User: A lone tyrosine sits in a loop beside a patch of mostly hydrophobic strand residues on my target, the prolyl oligopeptidase active site region of peptidase S9 from Indibacter alkaliphilus. What does a nanobody need to fit there?

The target, possibly a single domain of the protein: MDKLYTLSDPQIAPDGKSILVVVAKPDTLTNKFKSSIHQVDIATQSSQQLTFDRVSVSSPKWSPSGTQMAFIAADAEKKSQIFVLTMAGGEAKQITNSPTGVLVFSWRPDGKMIAFSQFDEVANKKK

The starting nanobody: EVQLVESGGGLVQAGGSLRLSCVASGINIEHHLMAWYRQPPGNERDWVATIVGDIIAYADSVKGRFTVSRDNAKNTLYLQMNSLEPEDTATYYCWDFLANIWGQGTLVTVSS

Computed backbone of the complex, before any changes:
């Protein structure tokens, strides 16, 4: 029993049958939270962890078809980027290479593109 | 000790209403993914409803008749059951995802 875990950012799937949630657990060595994204099947109550070996993840969003999930996580240079994971299987793939880090994003309704914003680098970068 | 305790079950006529309560102790259920399940006599447990954050989902068989709510101050999950039918007869259980615990159940009997 883990009374230190928290849940946030629930996202119901387009078909209404499962929910993505961010599960955060305190890391007592660093006094920081570590988080992962889980898919919970509403009917069976079974769950599956979708992200592994990351310090933190945030902002999970289903693609409109429900076949993919996008989320924010740090790249090797500790900049926030968007990763996409195919729900059928496979590893999450980084799809942005923002030099300043991604702030927010959304799927286009047809599921073919993602719009995002990032911090300005030196002078205002207009989007 | 972590516990979930259901109450509010009983005998009711078809078309009637009941409100079930699930009181949690030893954990704070605010923001938890929680669910109601029911087990009809001689059958397996069936999912009834789930709540997490602002998301509430219902099984098709209860949509429009059952409502889930949560009172964080009382650390309690509720199931409001309206327009009850004999097929709703079951022992009702609440469940918490993170703690992975069930309550003992509360029996609802709907007479025709």
């Amino acid at each position: 029993m883990d009374k230190l875990y928290t849940l946030s950012d629930p996202q119901i799937a387009p078909d209404g049958k499962s929910i993505l949630v961010v599960v955060a657990k305190p890391d007592t060595l660093t006094n920081k939270f570590k988080s992962s994204i889980h898919q919970v099947d509403i009917a069976t109550q079974s769950s599956q962890q979708l992200t592994f070996d990351r310090v933190s993840v945030s902002s999970p969003k289903w693609s409109p078809s429900g076949t993919q999930m996008a989320f924010i996580a740090a790249d090797a240079e500790k900049k926030s980027q968007i990763f996409v994971l195919t729900m059928a299987g496979g590893e999450a793939k980084q799809i942005t290479n923002s030099p300043t880090g991604v702030l927010v994003f959304s799927w286009r309704p047809d599921g073919k593109m993602i719009a995002f914003s990032q911090f300005d680098e030196v002078a205002n970068k207009k989007k | 000790e972590v516990q979930l305790v259901e109450s509010g079950g009983g005998l009711v006529q078809a078309g009637g209403s009941l409100r079930l309560s699930c009181v949690a102790s030893g954990i704070n259920i605010e923001h938890h993914l929680m669910a109601w399940y029911r087990q009809p006599p001689g059958n397996e447990r069936d999912w009834v409803a789930t709540i997490v954050g602002d998301i509430i989902a219902y099984a098709d068989s209860v949509k429009g008749r059952f409502t889930v709510s949560r009172d964080n101050a009382k650390n309690t999950l509720y199931l409001q059951m309206n327009s009850l039918e004999p097929e709703d007869t079951a022992t009702y259980y609440c469940w918490d995802f993170l703690a992975n615990i069930w309550g003992q159940g509360t029996l609802v009997t709907v007479s025709s």

Advisor: We can compare each variant with the reference, meaning the best design so far. Every structure and outcome here comes from computation, with no laboratory measurement behind it. Residues are numbered sequentially along each chain, without an antibody numbering scheme.

User: The starting nanobody has no reliable placement, so its contacts are unknown. What do L33Y in CDR1 and I55L in CDR2 do?

Advisor: Predicted affinity rises, and this variant becomes the reference. Y33 rests on target I19, V21 and V40, while L55 meets target P10 and I12. Both plausibly bury hydrophobic surface, though neither mutation can take the credit alone.

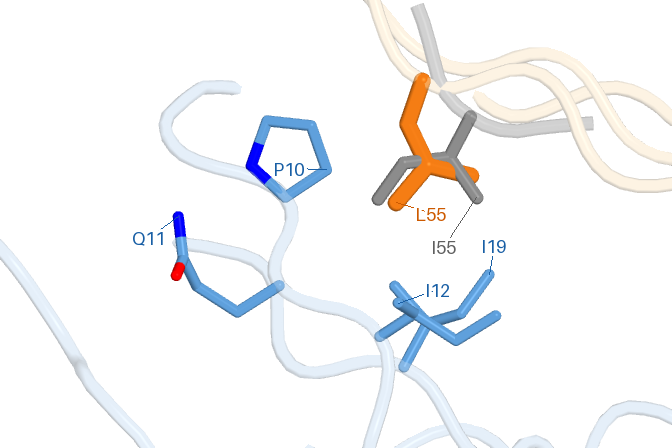
I55L near target P10, Q11, I12 and I19, with the old side chain gray, the new one orange and target residues blue. In every panel, a dashed line is a polar contact in that particular model; the text goes by what most predictions agree on, which may be fewer bonds.

User: In CDR3, F97 lies against target L7, V40 and S47. How does F97Y fare?

Advisor: It is predicted to boost binding and is carried forward. Y97 keeps those contacts and adds a hydrogen bond to target S47. Tyrosine probably suits a spot where hydrophobic surface borders a polar side chain.

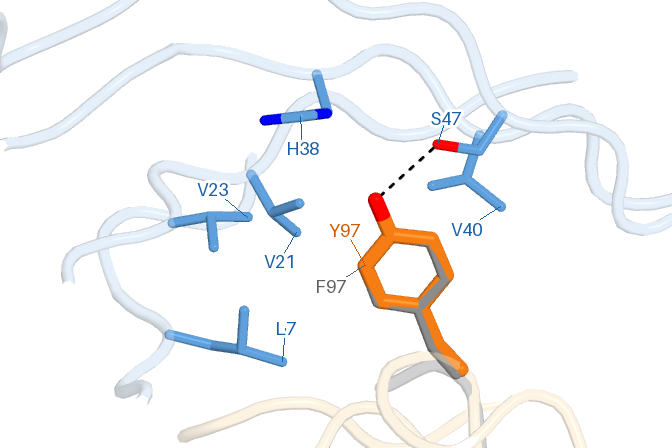
F97Y among target L7, H38, V40 and S47.

User: L55 touches target P10 and I12, and Y97 touches target L7, V40 and S47. What about L55I with Y97D?

Advisor: Predicted affinity falls sharply, so the reference stands. The nanobody can no longer be placed with confidence. Aspartate would put a charge where a ring covers hydrophobic residues, a likely cost, but the return to isoleucine may also contribute.

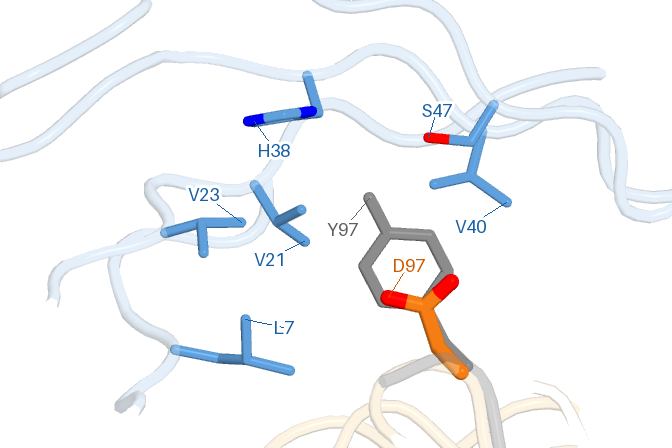
Y97D laid onto the reference pose, near target L7, V40 and S47.

User: Suppose Y97W changes that same ring, and L98G replaces the CDR3 leucine resting on target Y5?

Advisor: The predicted effect is strongly negative, and neither is kept. No dependable pose emerges. Tryptophan may be too bulky here, while glycine removes a packing side chain and could loosen the loop.

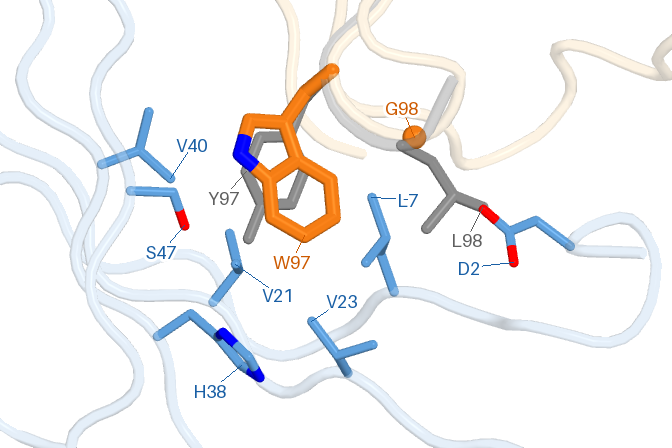
Y97W and L98G laid onto the reference pose, near target D2, L7, V40 and S47.

User: Y33 covers target I19, V21 and V40, and L98 meets target Y5. What happens with Y33D and L98S?

Advisor: Together they are predicted to diminish binding greatly, and both are dropped. The binding geometry becomes uncertain. Small polar side chains are presumably poor covers for this surface, especially aspartate, which is costly to strip of water.

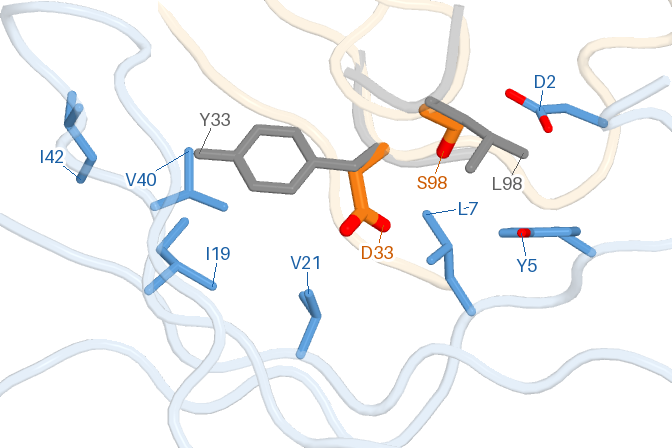
Y33D and L98S laid onto the reference pose, near target Y5, I19, V21 and V40.

User: M34 in CDR1 has no consistent target contact. What if M34L accompanies L98P, at the position touching target Y5?

Advisor: Predicted affinity rises substantially, and both mutations enter the reference. P98 contacts target Y5 and L7, while L34 still has no steady partner. Elsewhere, binder H31 gains packing against target T6 and a backbone-to-backbone hydrogen bond with target L7. Binder W95 picks up target V40, though Y33 loses target V21. Proline may stiffen CDR3 in a helpful shape, but L34 could also act from within the nanobody.

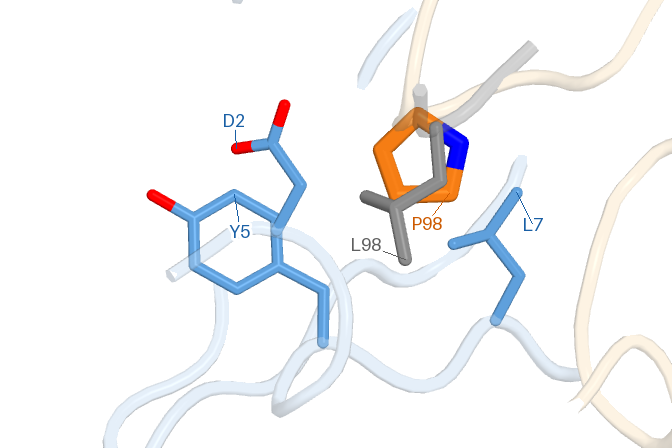
L98P beside target D2, Y5 and L7.

User: In CDR1, I27 grazes target K3, and H31 has those contacts with target T6 and L7. How do I27W and H31Q compare?

Advisor: The predicted effect is negative, leaving the reference unchanged. W27 packs against target K3, and Q31 preserves both the packing and the backbone hydrogen bond. These contacts do not explain the decline.

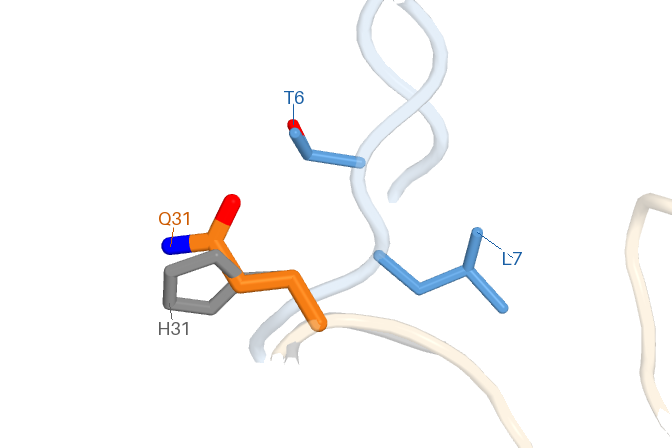
H31Q beside target T6 and L7.

User: D54 in CDR2 only brushes target P10. Does D54N matter?

Advisor: Predicted affinity stays about level, and D54 is retained. N54 touches target P10 just as lightly, suggesting that the charge matters little at this edge.

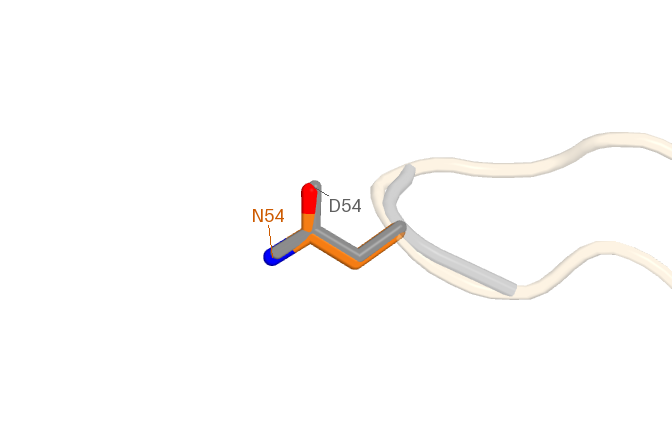
D54N, with no target residue near enough to draw.

User: Y33 now sits on target I19 and V40, and P98 on target Y5 and L7. What follows from Y33L and P98L?

Advisor: Predicted affinity falls steeply, and the variant is set aside. L33 only skims target L7, I19, V21 and V40, whereas L98 still packs against target Y5 and L7. Leucine probably fills the ring's space poorly, and losing proline's rigidity may add to the cost.

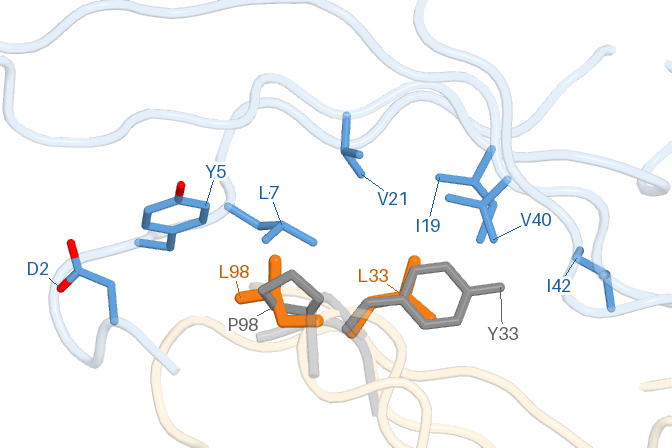
Y33L and P98L near target Y5, L7, I19 and V40.

User: In the current reference, Y97 contacts target L7, V40 and S47, with its hydrogen bond going to target H38. What about Y97R, plus P98D at the contact with target Y5 and L7?

Advisor: This pair is predicted to diminish binding severely and is not adopted. There is no trustworthy pose to inspect, but burying charged groups against largely nonpolar surface is a likely problem.

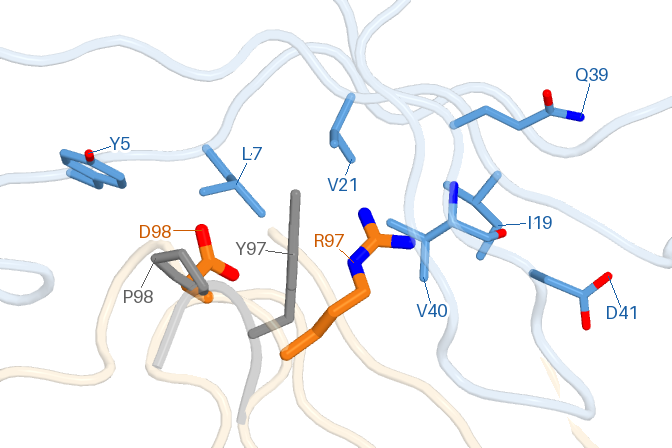
Y97R and P98D laid onto the reference pose, near target Y5, L7 and V40.

User: H32 in CDR1 lightly touches target Y5. What if H32L is paired with Y97L, replacing the ring over target L7, V40 and S47?

Advisor: The predicted effect is strongly negative, so both are discarded. The nanobody has no convincing placement. Leucine lacks tyrosine's broad face and hydroxyl, so hydrophobicity alone may be insufficient at 97, although H32L clouds that inference.

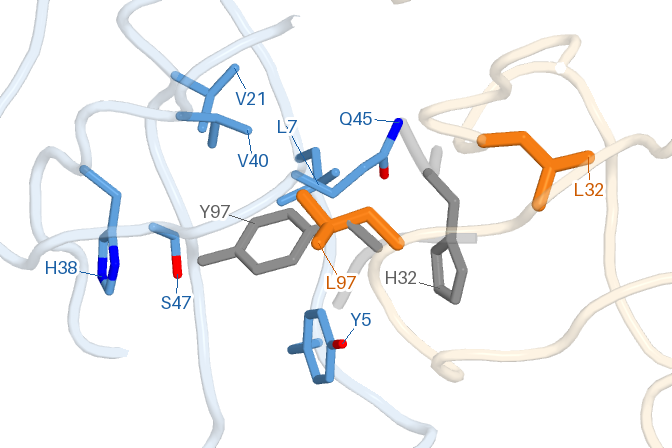
Y97L and H32L near target Y5, L7, H38 and V40.

User: Y33 meets target I19 and V40, and L55 meets target P10 and I12. How do Y33F and L55F do?

Advisor: Predicted affinity falls a long way, and the reference holds. F33 keeps the same partners, while F55 contacts target I12 and I19 and loses P10. The larger residue at 55 may fit poorly, or the hydroxyl at 33 may matter in a way the contacts do not reveal.

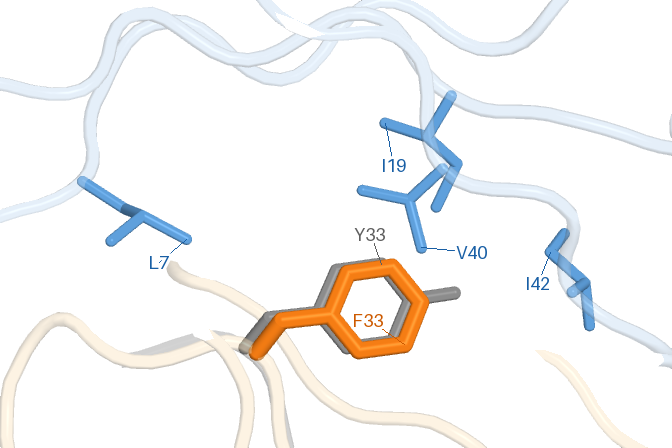
Y33F among target L7, I19, V40 and I42.

User: In CDR2, V52 packs against target P10, which D54 just grazes. What do V52W and D54Y bring?

Advisor: They are predicted to diminish binding markedly, and neither carries forward. No clear binding mode remains. Two large rings may crowd the target loop around P10.

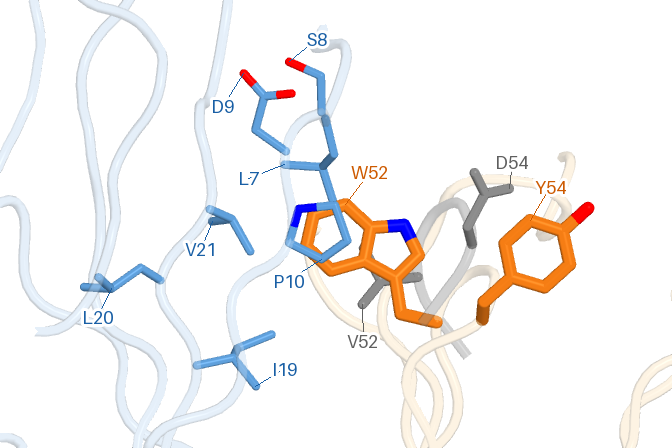
V52W and D54Y near target S8, D9, P10 and V21.

User: I56, also in CDR2, makes no persistent contact with the target. And I56L?

Advisor: The predicted effect is roughly neutral, so I56 stays. L56 likewise lacks a steady partner, which probably explains why this conservative swap is tolerated.

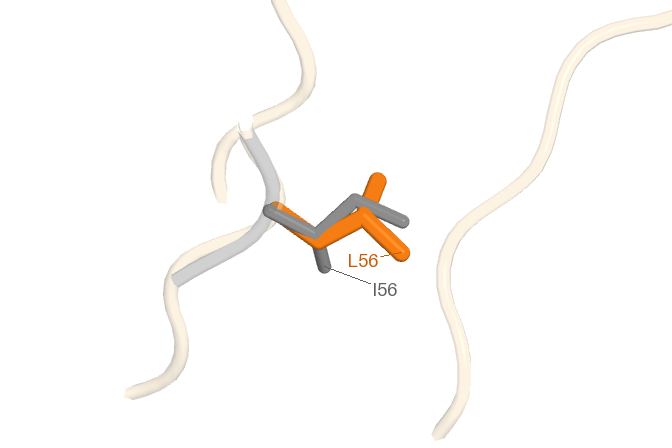
I56L, with no target residue within drawing range.

User: Binder A57 brushes target I12, and W95 in CDR3 lies against target V40 and Q45. What happens with A57L and W95Y?

Advisor: Predicted affinity falls heavily, and the pair is rejected. The nanobody adopts a different pose, with L57 against target I12 and Y95 lacking any stable contact. Losing tryptophan's broad surface, adding bulk at 57, or both could drive the shift.

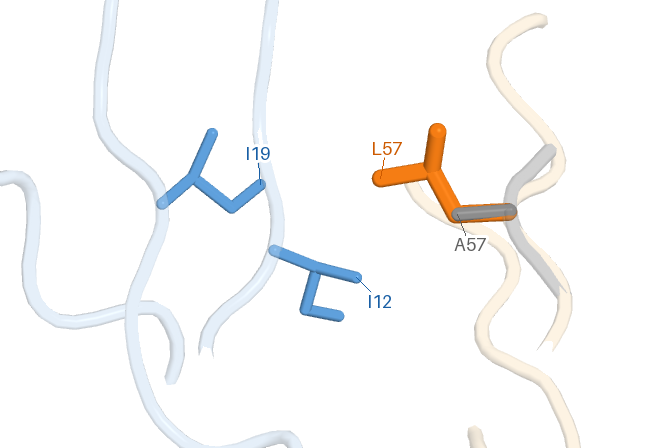
A57L near target I12 and I19, with the old binder laid onto the new pose.

User: What does V52A do by itself, given that valine rests on target P10?

Advisor: Its predicted effect is large and negative, so V52 remains. The variant cannot be reliably positioned. This mutation isolates position 52, and suggests that valine's branched side chain supplies packing that alanine is too short to provide.

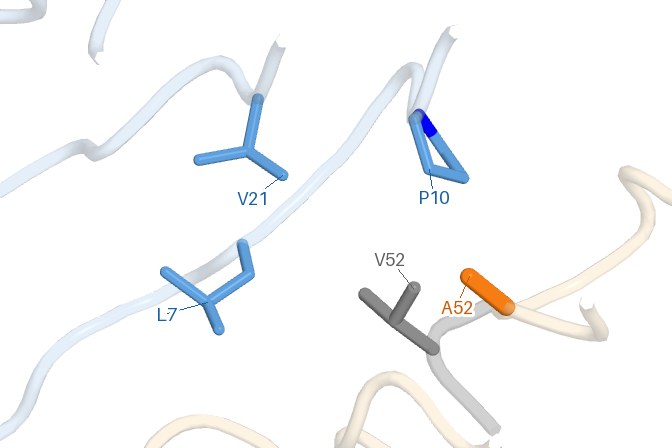
V52A near target L7, P10 and V21.

User: V52 and L55 share target P10, and L55 also reaches target I12. How about V52M with L55Y?

Advisor: The combination is predicted to diminish binding greatly and is left out. Its pose is unresolved. Both replacements are longer, so they may overfill a space suited to valine and leucine.

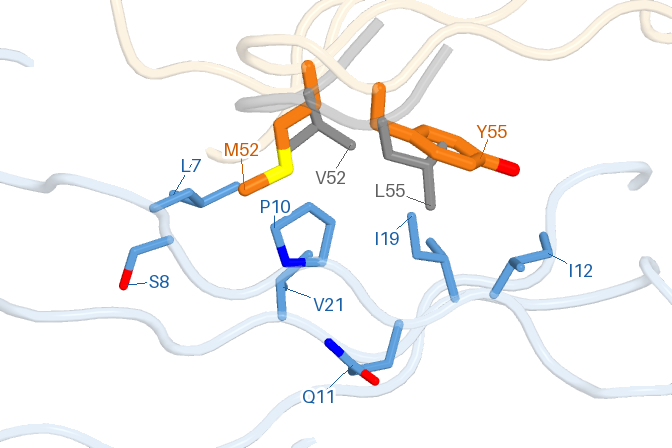
V52M and L55Y near target P10, Q11, I12 and I19.

User: H32 skims target Y5, while Y97 covers target L7, V40 and S47 and hydrogen-bonds to target H38. What about H32N and Y97T?

Advisor: Predicted affinity falls sharply, and the reference is unchanged. No credible pose results. Threonine has a hydroxyl but probably cannot match tyrosine's reach or coverage, and the contribution of H32N cannot be separated.

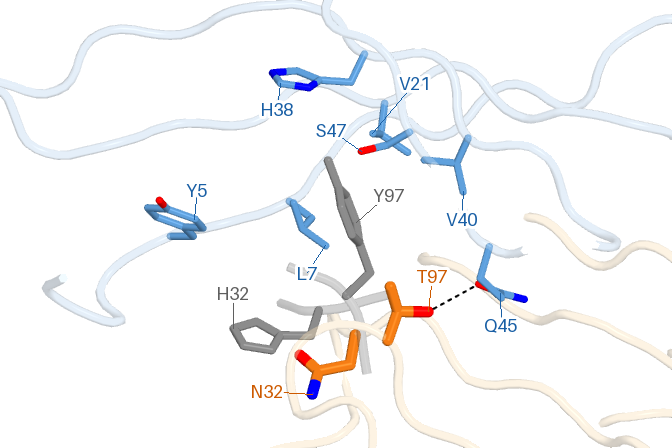
Y97T and H32N near target Y5, L7, H38 and S47.

User: Which design is best overall?

Advisor: The variant carrying L33Y, M34L, I55L, F97Y and L98P. Its predicted affinity is far above that of the starting nanobody, and its interface is modelled with confidence.

Its sequence: EVQLVESGGGLVQAGGSLRLSCVASGINIEHHYLAWYRQPPGNERDWVATIVGDLIAYADSVKGRFTVSRDNAKNTLYLQMNSLEPEDTATYYCWDYPANIWGQGTLVTVSS

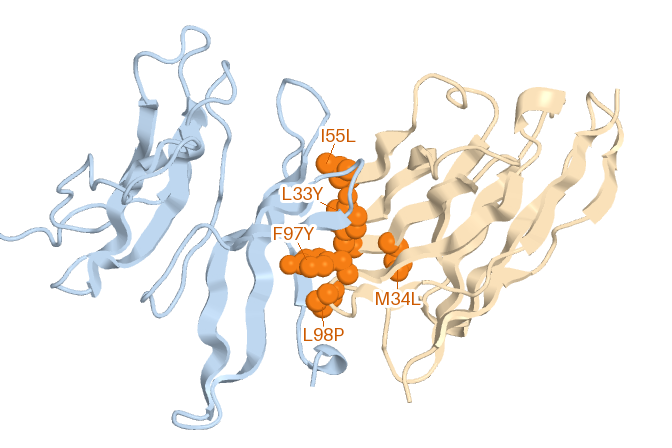
The final complex, with the target pale blue, the binder pale orange and side chains that differ from the start as orange spheres.

User: What does this target want from a binder?

Advisor: The predictions favor closely fitted hydrophobic packing, supported by hydrogen bonds. Aromatic residues cover the target's strands: Y33 on target I19 and V40, W95 on target V40 and Q45, and Y97 on target L7, V40 and S47. Tyrosine outperforms phenylalanine at 97, probably through hydrogen bonding, with target H38 as its partner in the final design.

Against the target's loops, the predictions favor compact nonpolar side chains: V52 and L55 around target P10, and P98, introduced together with L34, beside target Y5. Binder H31 pairs its backbone with that of target L7. The framework also participates, with Y37 hydrogen-bonding to target Q45 and the backbone of target I42, W47 resting on target I42, and W102 on target Q45.

Conservative changes at binder positions 54 and 56 make little predicted difference. The clearest thing to avoid is shrinking V52 to alanine. Paired mutations also argue, less directly, against charges at 33, 97 or 98, extra bulk at 52 or 55, and replacing Y33, W95 or Y97, even with another aromatic residue.